Target, ESX secretion-associated protein EspG from Amycolatopsis: MFEAPLYLPKTVLLTAWEWERHGTPPAVLGPDHLWLAEDTKKKLDDAVLDTLTELKLATGGTLTREFRDLLRVLATGPLRFTAWLGDIESNETGNILVSASGPDAVRVIRQDEKVRIDVIDPGYGAESVVDMLPPVEPARIDPVKIPKSRLSGQPVYEDSYDLEDPTDEPDYDPLPSARELMAARRTGVHQLYAVNDGTRSTPLTVVDTAHAGRVLTYVLPGEDGELLVSFEPGSRDVLVDVLYATLHELR

Starting design, a 64-residue minibinder: MFDFDDEISDQLKKIDKILGDDSSFSKENRLKRREKERFRFFFLDFFEFFDPEKNEEYFYKLLK

This is the structural model for those sequences.
């Protein structure tokens, strides 16, 4: 397939997607409903074909086999990872899609109207997503799992706890540490998903904080239908391992 | 946020001129703004899911 990254305007990719009749593009590539007057659509198609020919992705008015195969892997790969990235301070967003079919895998990275496409090793799909996150140190926390019901209400008066009955178990209750992490000033938030043959996982949420580092949080099943919320350090290895485990559990 | 090579900037300018002559391009810009606003709002509400319909489906899968 391709040995080097492809850099394309989003509109060029989505126009080729339309020509190949792959249907609705993945949400990470942005909106797919652009109505154009017929004269404008013709001008756009001509400009897109010129661009693709210049990039050697089209020849003689048709897409090359290699580019058509790349589009097919993106459109139909049953094993996928998606990421929605947000920088809170700059208000910038970005998206990542990895799509894998057997021996072939393709990664798309999008920010606004710009797209980068890489052919990747399907065995390193999760790494290929996680390595594109901004460089933020993991939080220095121990992994904890807390019933979601304990987090969904308003914080109770923990201060009154100090005044009347100092329980002998402050290190037994992980809730104050989780609330501290939730209250920390965020500099970034990212959502990661795994997909297996059309079945999409719940999100893995990666939170970057100004002073407490990167935290991974996600919801998982507990006993008897109870939901738990996990808080883990957001190291590369933890993010990769949890993303692969999430994919594996989808069957 | 990502490092893109700006080699595509001439191509982007050409496309922008073509689309700028069509009133439907205004509509796409409004939709893009809405998409960014939803994404930004989600990041401000750490435990609120961005798409309740999709979030409910994922929760049901966890319960089963």

The structures and the effects on binding described here are all computed predictions, not measurements.

## Mutant 1

According to the structural model, Ile18→Leu with Phe39→Leu leaves binding about the same. The binder's Ile18 touches target Lys43 and Leu44, while leucine reaches only Lys43. Replacing the ring at binder position 39 gives up target Gly86 and Thr93. The pose shifts, and new hydrophobic contacts with target Val207 and Val229 may compensate. The starting sequence remains the working design.

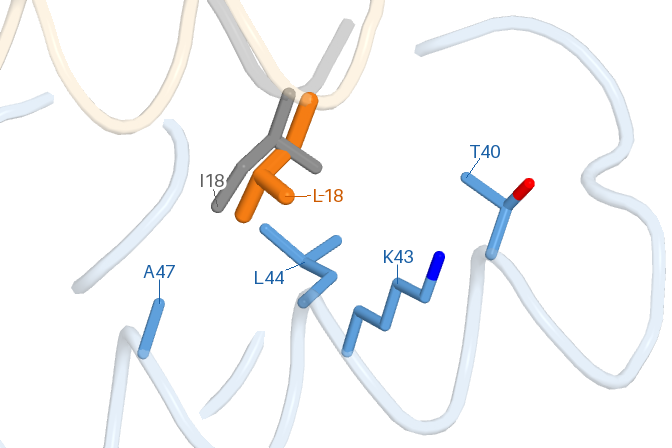
Ile18→Leu near target Lys43 and Leu44, with the old side chain gray, the new one orange and target residues blue. Dashes in these pictures mark polar contacts in a single prediction; the discussion ignores those that don't recur across predictions.

## Mutant 2

Flagging Arg40→Thr with Tyr58→Gln: predicted binding is probably indistinguishable from the working design's. Neither position holds a steady contact before or after, which may be why both changes are tolerated. As the pose moves, binder Glu56 gains a hydrogen bond to target Asn95, while binder Phe2 loses target Leu85 and Ile96. Neither change is kept.

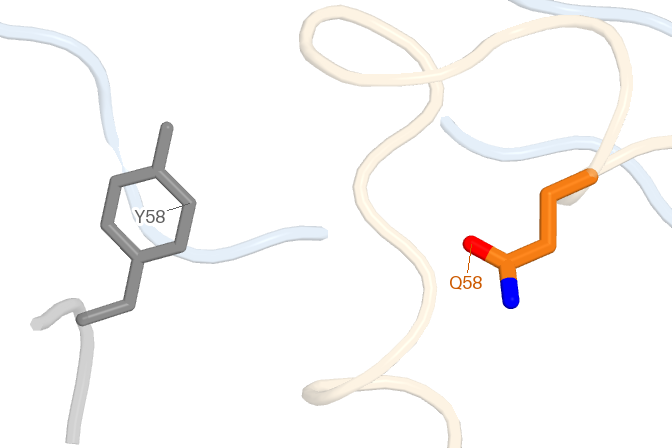
Tyr58→Gln, with the old binder laid onto the new pose and no target residue close enough to draw.

## Mutant 3

For the binder in complex with the target, Phe4→Asp, Leu19→Glu, Glu35→Ile and Phe42→Asn together are predicted to reduce affinity. The mutant cannot be placed reliably, so only the old contacts offer clues. Binder Phe4 lies against target Tyr7, Gln111, Lys114, Val115 and Arg116, and binder Leu19 meets target Leu36. Acids would replace that nonpolar packing poorly. Isoleucine also cannot make binder Glu35's salt bridge to target Arg110. Any of these could contribute, and the set is dropped.

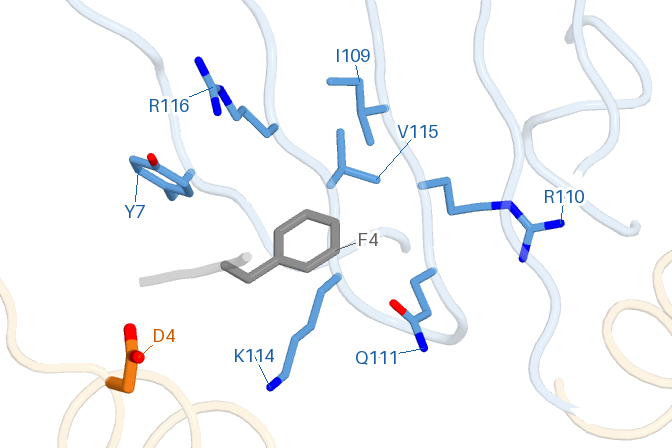
Phe4→Asp laid onto the earlier pose, near target Tyr7, Gln111, Lys114, Val115 and Arg116.

## Mutant 4

With Met1→Phe, Phe2→Arg, Lys14→Trp and Asp22→Phe, the predicted interaction is badly undermined, and no dependable pose emerges. Binder Phe2 normally sits among target Leu85, Ile96, Ile109 and Met132, greasy surroundings for a charged arginine. Phenylalanine also lacks the side-chain oxygens that let binder Asp22 hydrogen-bond to target Thr40. Both are plausible causes, though neither is tested alone. The working design stands.

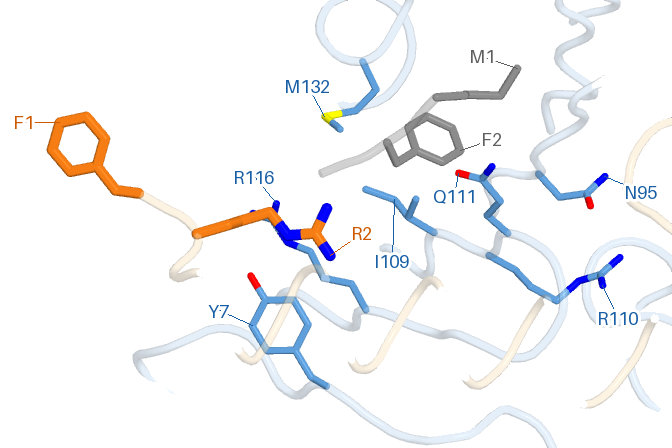
Met1→Phe and Phe2→Arg laid onto the earlier pose, near target Ile109, Arg110, Gln111 and Met132.

## Mutant 5

According to the structural model, Glu48→Pro with Pro52→Leu greatly increases binding. Neither original residue has a steady contact. In the shifted pose, binder Pro48 makes backbone hydrogen bonds to target Gln191 and Thr205. Binder Leu52 rests against target Trp84 and Gln191, and its backbone bonds to Gln191 and Tyr193.

Proline restricts the backbone and has no amide hydrogen. Adding one at 48 may preshape the loop, while removing one at 52 frees a donor for the target's strand. The credit belongs to the pair, and this mutant becomes the working design.

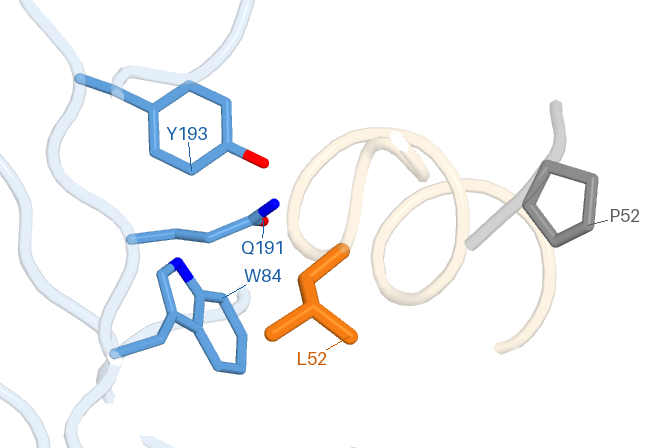
Pro52→Leu beside target Trp84, Gln191 and Tyr193, with the old binder laid onto the new pose.

## Mutant 6

Flagging Asp5→Ile, Ile8→Val, Pro48→Tyr and Tyr60→Thr: the model says probably much looser than the working design. Binder positions 5 and 8 keep their partners, but Tyr48 loses the backbone bonds to target Gln191 and Thr205. The small Thr60 no longer reaches target Thr24, Pro31 and His33. The pose shifts, and those losses at 48 and 60 look the likelier causes. Nothing is carried forward.

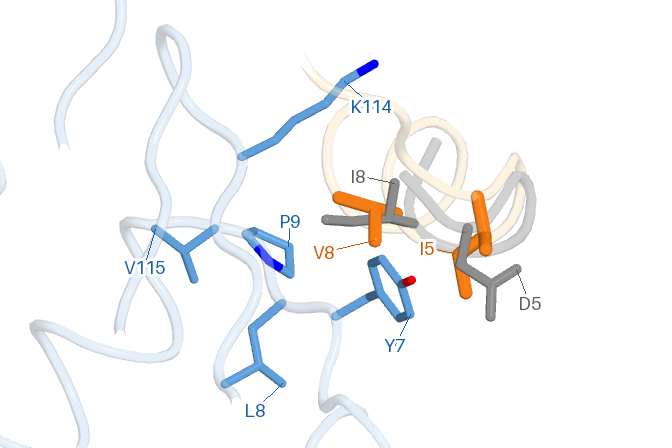
Asp5→Ile and Ile8→Val near target Tyr7, Leu8, Pro9 and Lys114.

## Mutant 7

In the complex, the Arg40→Gln and Glu56→Met variant is expected to have sharply lower affinity. Binder Arg40 only grazes target Trp84, and glutamine has no lasting contact. Binder position 56 leaves Trp84 for the hydrophobic target residues Leu181, Met182 and Phe231. Those suit methionine, but the pose moves and binder Arg33 loses its salt bridges to target Asp32 and Glu113. The new patch may come at the expense of the overall fit. Both changes are discarded.

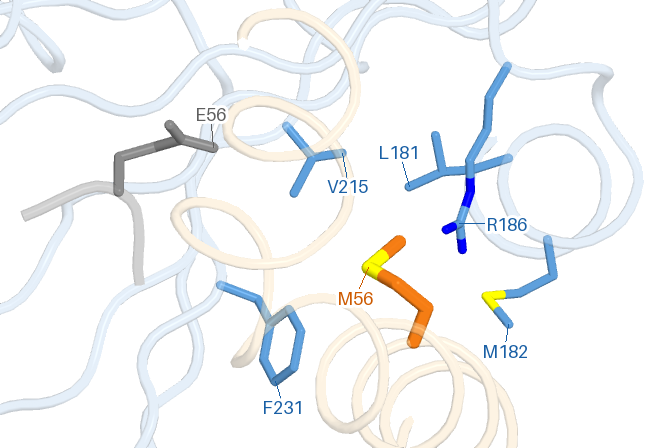
Glu56→Met near target Leu181, Met182 and Phe231, with the old binder laid onto the new pose.

## Mutant 8

Due to Ile15→Lys and Glu37→Met, the modelled interaction is severely weakened, leaving the pose uncertain. Binder Ile15 covers target Pro9 and Thr11, where lysine would probably have to bury some of its charge. Methionine at binder position 37 removes a possible repulsion from target Asp112, but also the salt bridge to target Arg110. Either change could be responsible, and neither is kept.

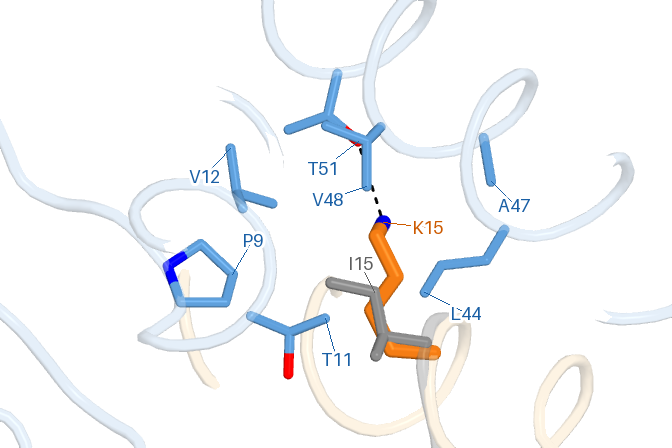
Ile15→Lys near target Pro9, Thr11, Leu44 and Val48.

## Mutant 9

According to the structural model, Phe4→Tyr, Arg34→Ser, Phe49→Asp and Glu56→Tyr together decrease binding greatly, with no trustworthy pose. Binder Phe49 lies on target Thr217, Tyr218, Val219 and Val229, a largely nonpolar strand surface ill suited to aspartate. Serine cannot replace binder Arg34's salt bridge to target Asp112. With those losses in the mix, the milder Phe4→Tyr cannot be judged separately. The mutant is set aside.

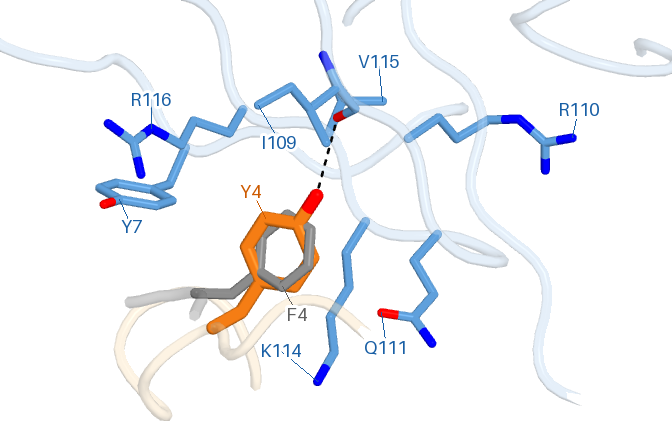
Phe4→Tyr near target Tyr7, Gln111, Lys114, Val115 and Arg116.

## Mutant 10

Flagging Phe2→Trp with Phe25→Ile: computed binding is probably on a par with the working design's. Binder Trp2 keeps target Leu85, Gly94, Ile96, Ile109 and Met132. It loses target Arg110, but adds a hydrogen bond to the Met132 backbone, something an indole can offer and a phenyl ring cannot. Binder position 25 gives up target Leu34. The pocket apparently has room for the larger ring, but the working design stays as it is.

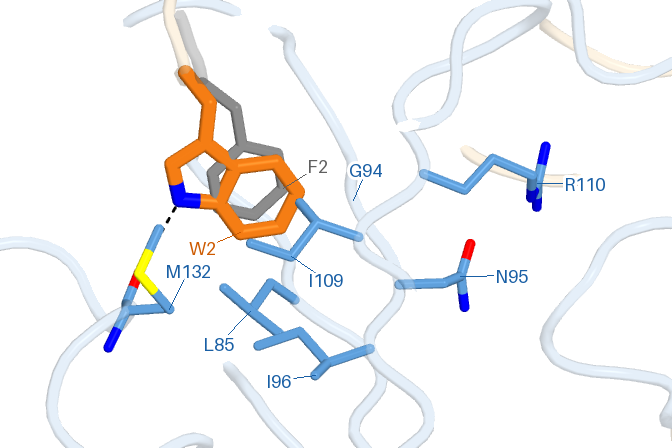
Phe2→Trp among target Leu85, Ile96, Ile109 and Met132.

## Mutant 11

For the bound complex, Asp5→Arg, Arg40→Ile, Leu63→His and Lys64→Met are together predicted to lower affinity. Binder Arg5 still touches target Tyr7, and position 40 had little contact to lose. The clearer difference is at the binder's C-terminus: positions 63 and 64 both leave target His33, and Lys64's hydrogen bond to target Thr24 disappears. Releasing this tail may explain the drop, along with binder Arg33's lost salt bridge to target Glu113. The changes are not retained.

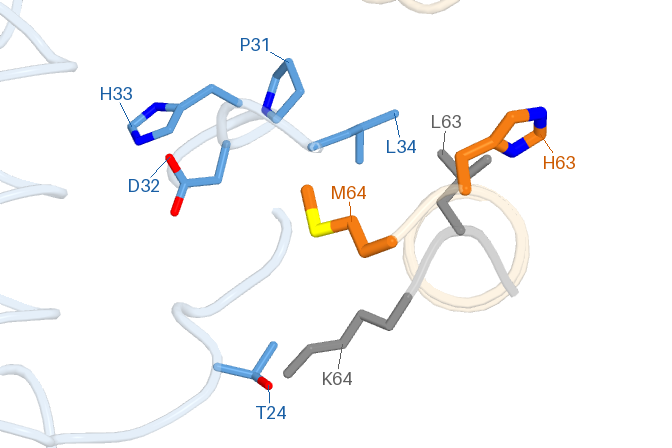
Leu63→His and Lys64→Met near target Thr24, Pro31 and His33.

## Mutant 12

With Met1→Asn and Tyr60→His, the predicted interaction weakens. Binder Met1 lies along target Leu85, Glu92 and Thr93, with backbone bonds to Glu92 and Gln111. The shorter, polar asparagine holds none of these, and neighbouring Phe2 loses its own backbone bond to Gln111. Binder His60 only brushes target Thr24, Pro25 and Pro31, where tyrosine sat more firmly. Both ends seem to loosen, and the working design is unchanged.

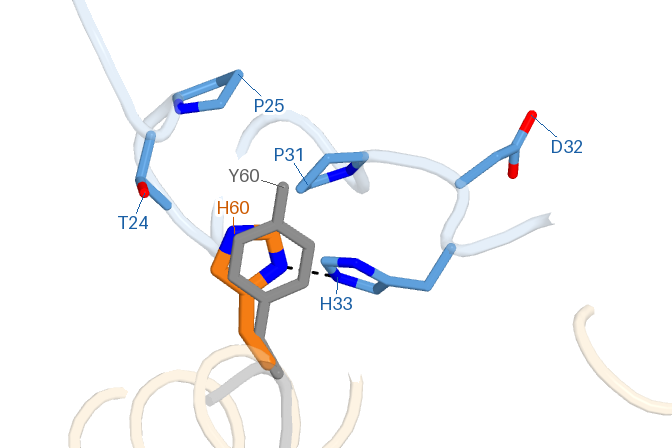
Tyr60→His near target Thr24, Pro25, Pro31 and His33.

## Mutant 13

According to the structural model, Asp22→Val, Arg33→Glu, Leu44→Phe and Glu53→Gln together reduce binding drastically. The pose shifts and all these positions disengage. Binder Asp22 had hydrogen-bonded to target Ala37 and Thr40, and binder Leu44 had rested against target Val189 and Gln191. Binder Glu53 had bonded to target Thr82, Trp84 and Tyr193, close to the positive Arg200. Reversing the charge at binder position 33 probably turns attraction to target Asp32 and Glu113 into repulsion. No single culprit can be named, and the mutant is dropped.

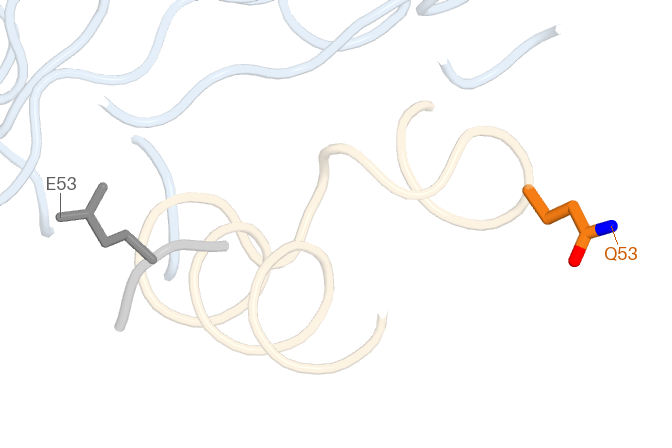
Glu53→Gln, with the old binder laid onto the new pose and no target residue within drawing range.

## Mutant 14

Flagging Arg33→Gln, Phe41→Ile, Phe49→Trp and Glu56→Lys: probably looser than the working design, by prediction. Binder Gln33 forms no salt bridges, and Ile41 loses the ring's broad contact with target Trp84, Leu85, Gly86, Thr93 and Val189. In the shifted pose, binder Trp49 keeps target Val219 and Val229 but trades Thr217 and Tyr218 for Met182 and Phe231. Binder Lys56 leaves target Trp84 for Ala27. The new contacts apparently do not repay the losses, so nothing is kept.

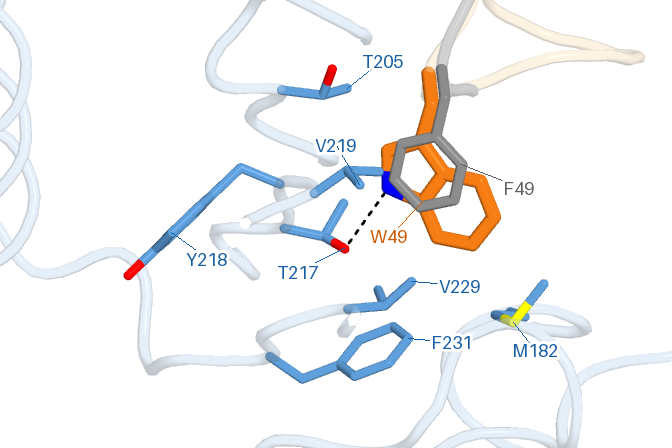
Phe49→Trp near target Met182, Val219, Val229 and Phe231.

## Mutant 15

For the binder in complex with the target, Asp5→Asn, Leu12→Val, Arg38→Lys and Phe50→Met together are predicted to enhance affinity. Binder Asn5 keeps target Tyr7, and Met50 keeps the backbone bond to target Gln191. Binder Val12 retains target Pro9 and Glu113 but leaves Lys114, which now hydrogen-bonds to binder Ser9. Binder Lys38 loses arginine's bond to the target Asn91 backbone, and binder Arg33 moves away from both the like-charged target Lys10 and its partner Asp32. This mixed exchange does not clearly explain the gain. The mutant becomes the working design.

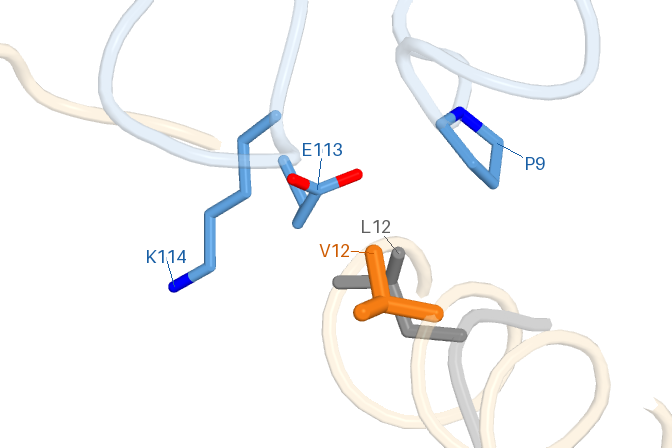
Leu12→Val near target Pro9, Glu113 and Lys114.

## What the predictions favor

The best design carries Asp5→Asn, Leu12→Val, Arg38→Lys, Glu48→Pro, Phe50→Met and Pro52→Leu. It has a confidently modelled interface and is predicted to bind far better than the start.

Final sequence: MFDFNDEISDQVKKIDKILGDDSSFSKENRLKRREKEKFRFFFLDFFPFMDLEKNEEYFYKLLK

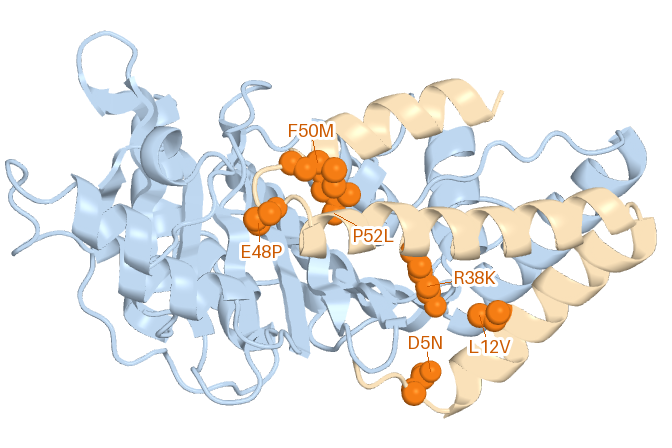
The final complex, with the target pale blue, the binder pale orange and side chains that differ from the start as orange spheres.

Most changes were tested in groups, so these preferences are inferences. The predictions most clearly favor binder Pro48 with Leu52, in a segment whose backbone bonds to target Gln191, Tyr193 and Thr205.

They also favor hydrophobic anchors: Met1, Phe or Trp at binder position 2 in the target's Leu85/Ile96/Ile109/Met132 pocket, and Phe4 beside target Tyr7. Binder Ile15 covers target Thr11 and Leu44, Phe41 lies on target Trp84 and Leu85, and Phe49 on target Val219 and Val229. Toward the C-terminus, binder Tyr60 and Leu63 hold the loop around target His33.

Among polar contacts, the models favor binder Asp22 at target Thr40, Glu37 at target Arg110 and Glu53 between target Trp84 and Arg200, with arginines facing target Asp112 and Glu113.

They disfavor charges at the hydrophobic anchors, reversed charges near those target acids, and new greasy contacts that come with a displaced pose.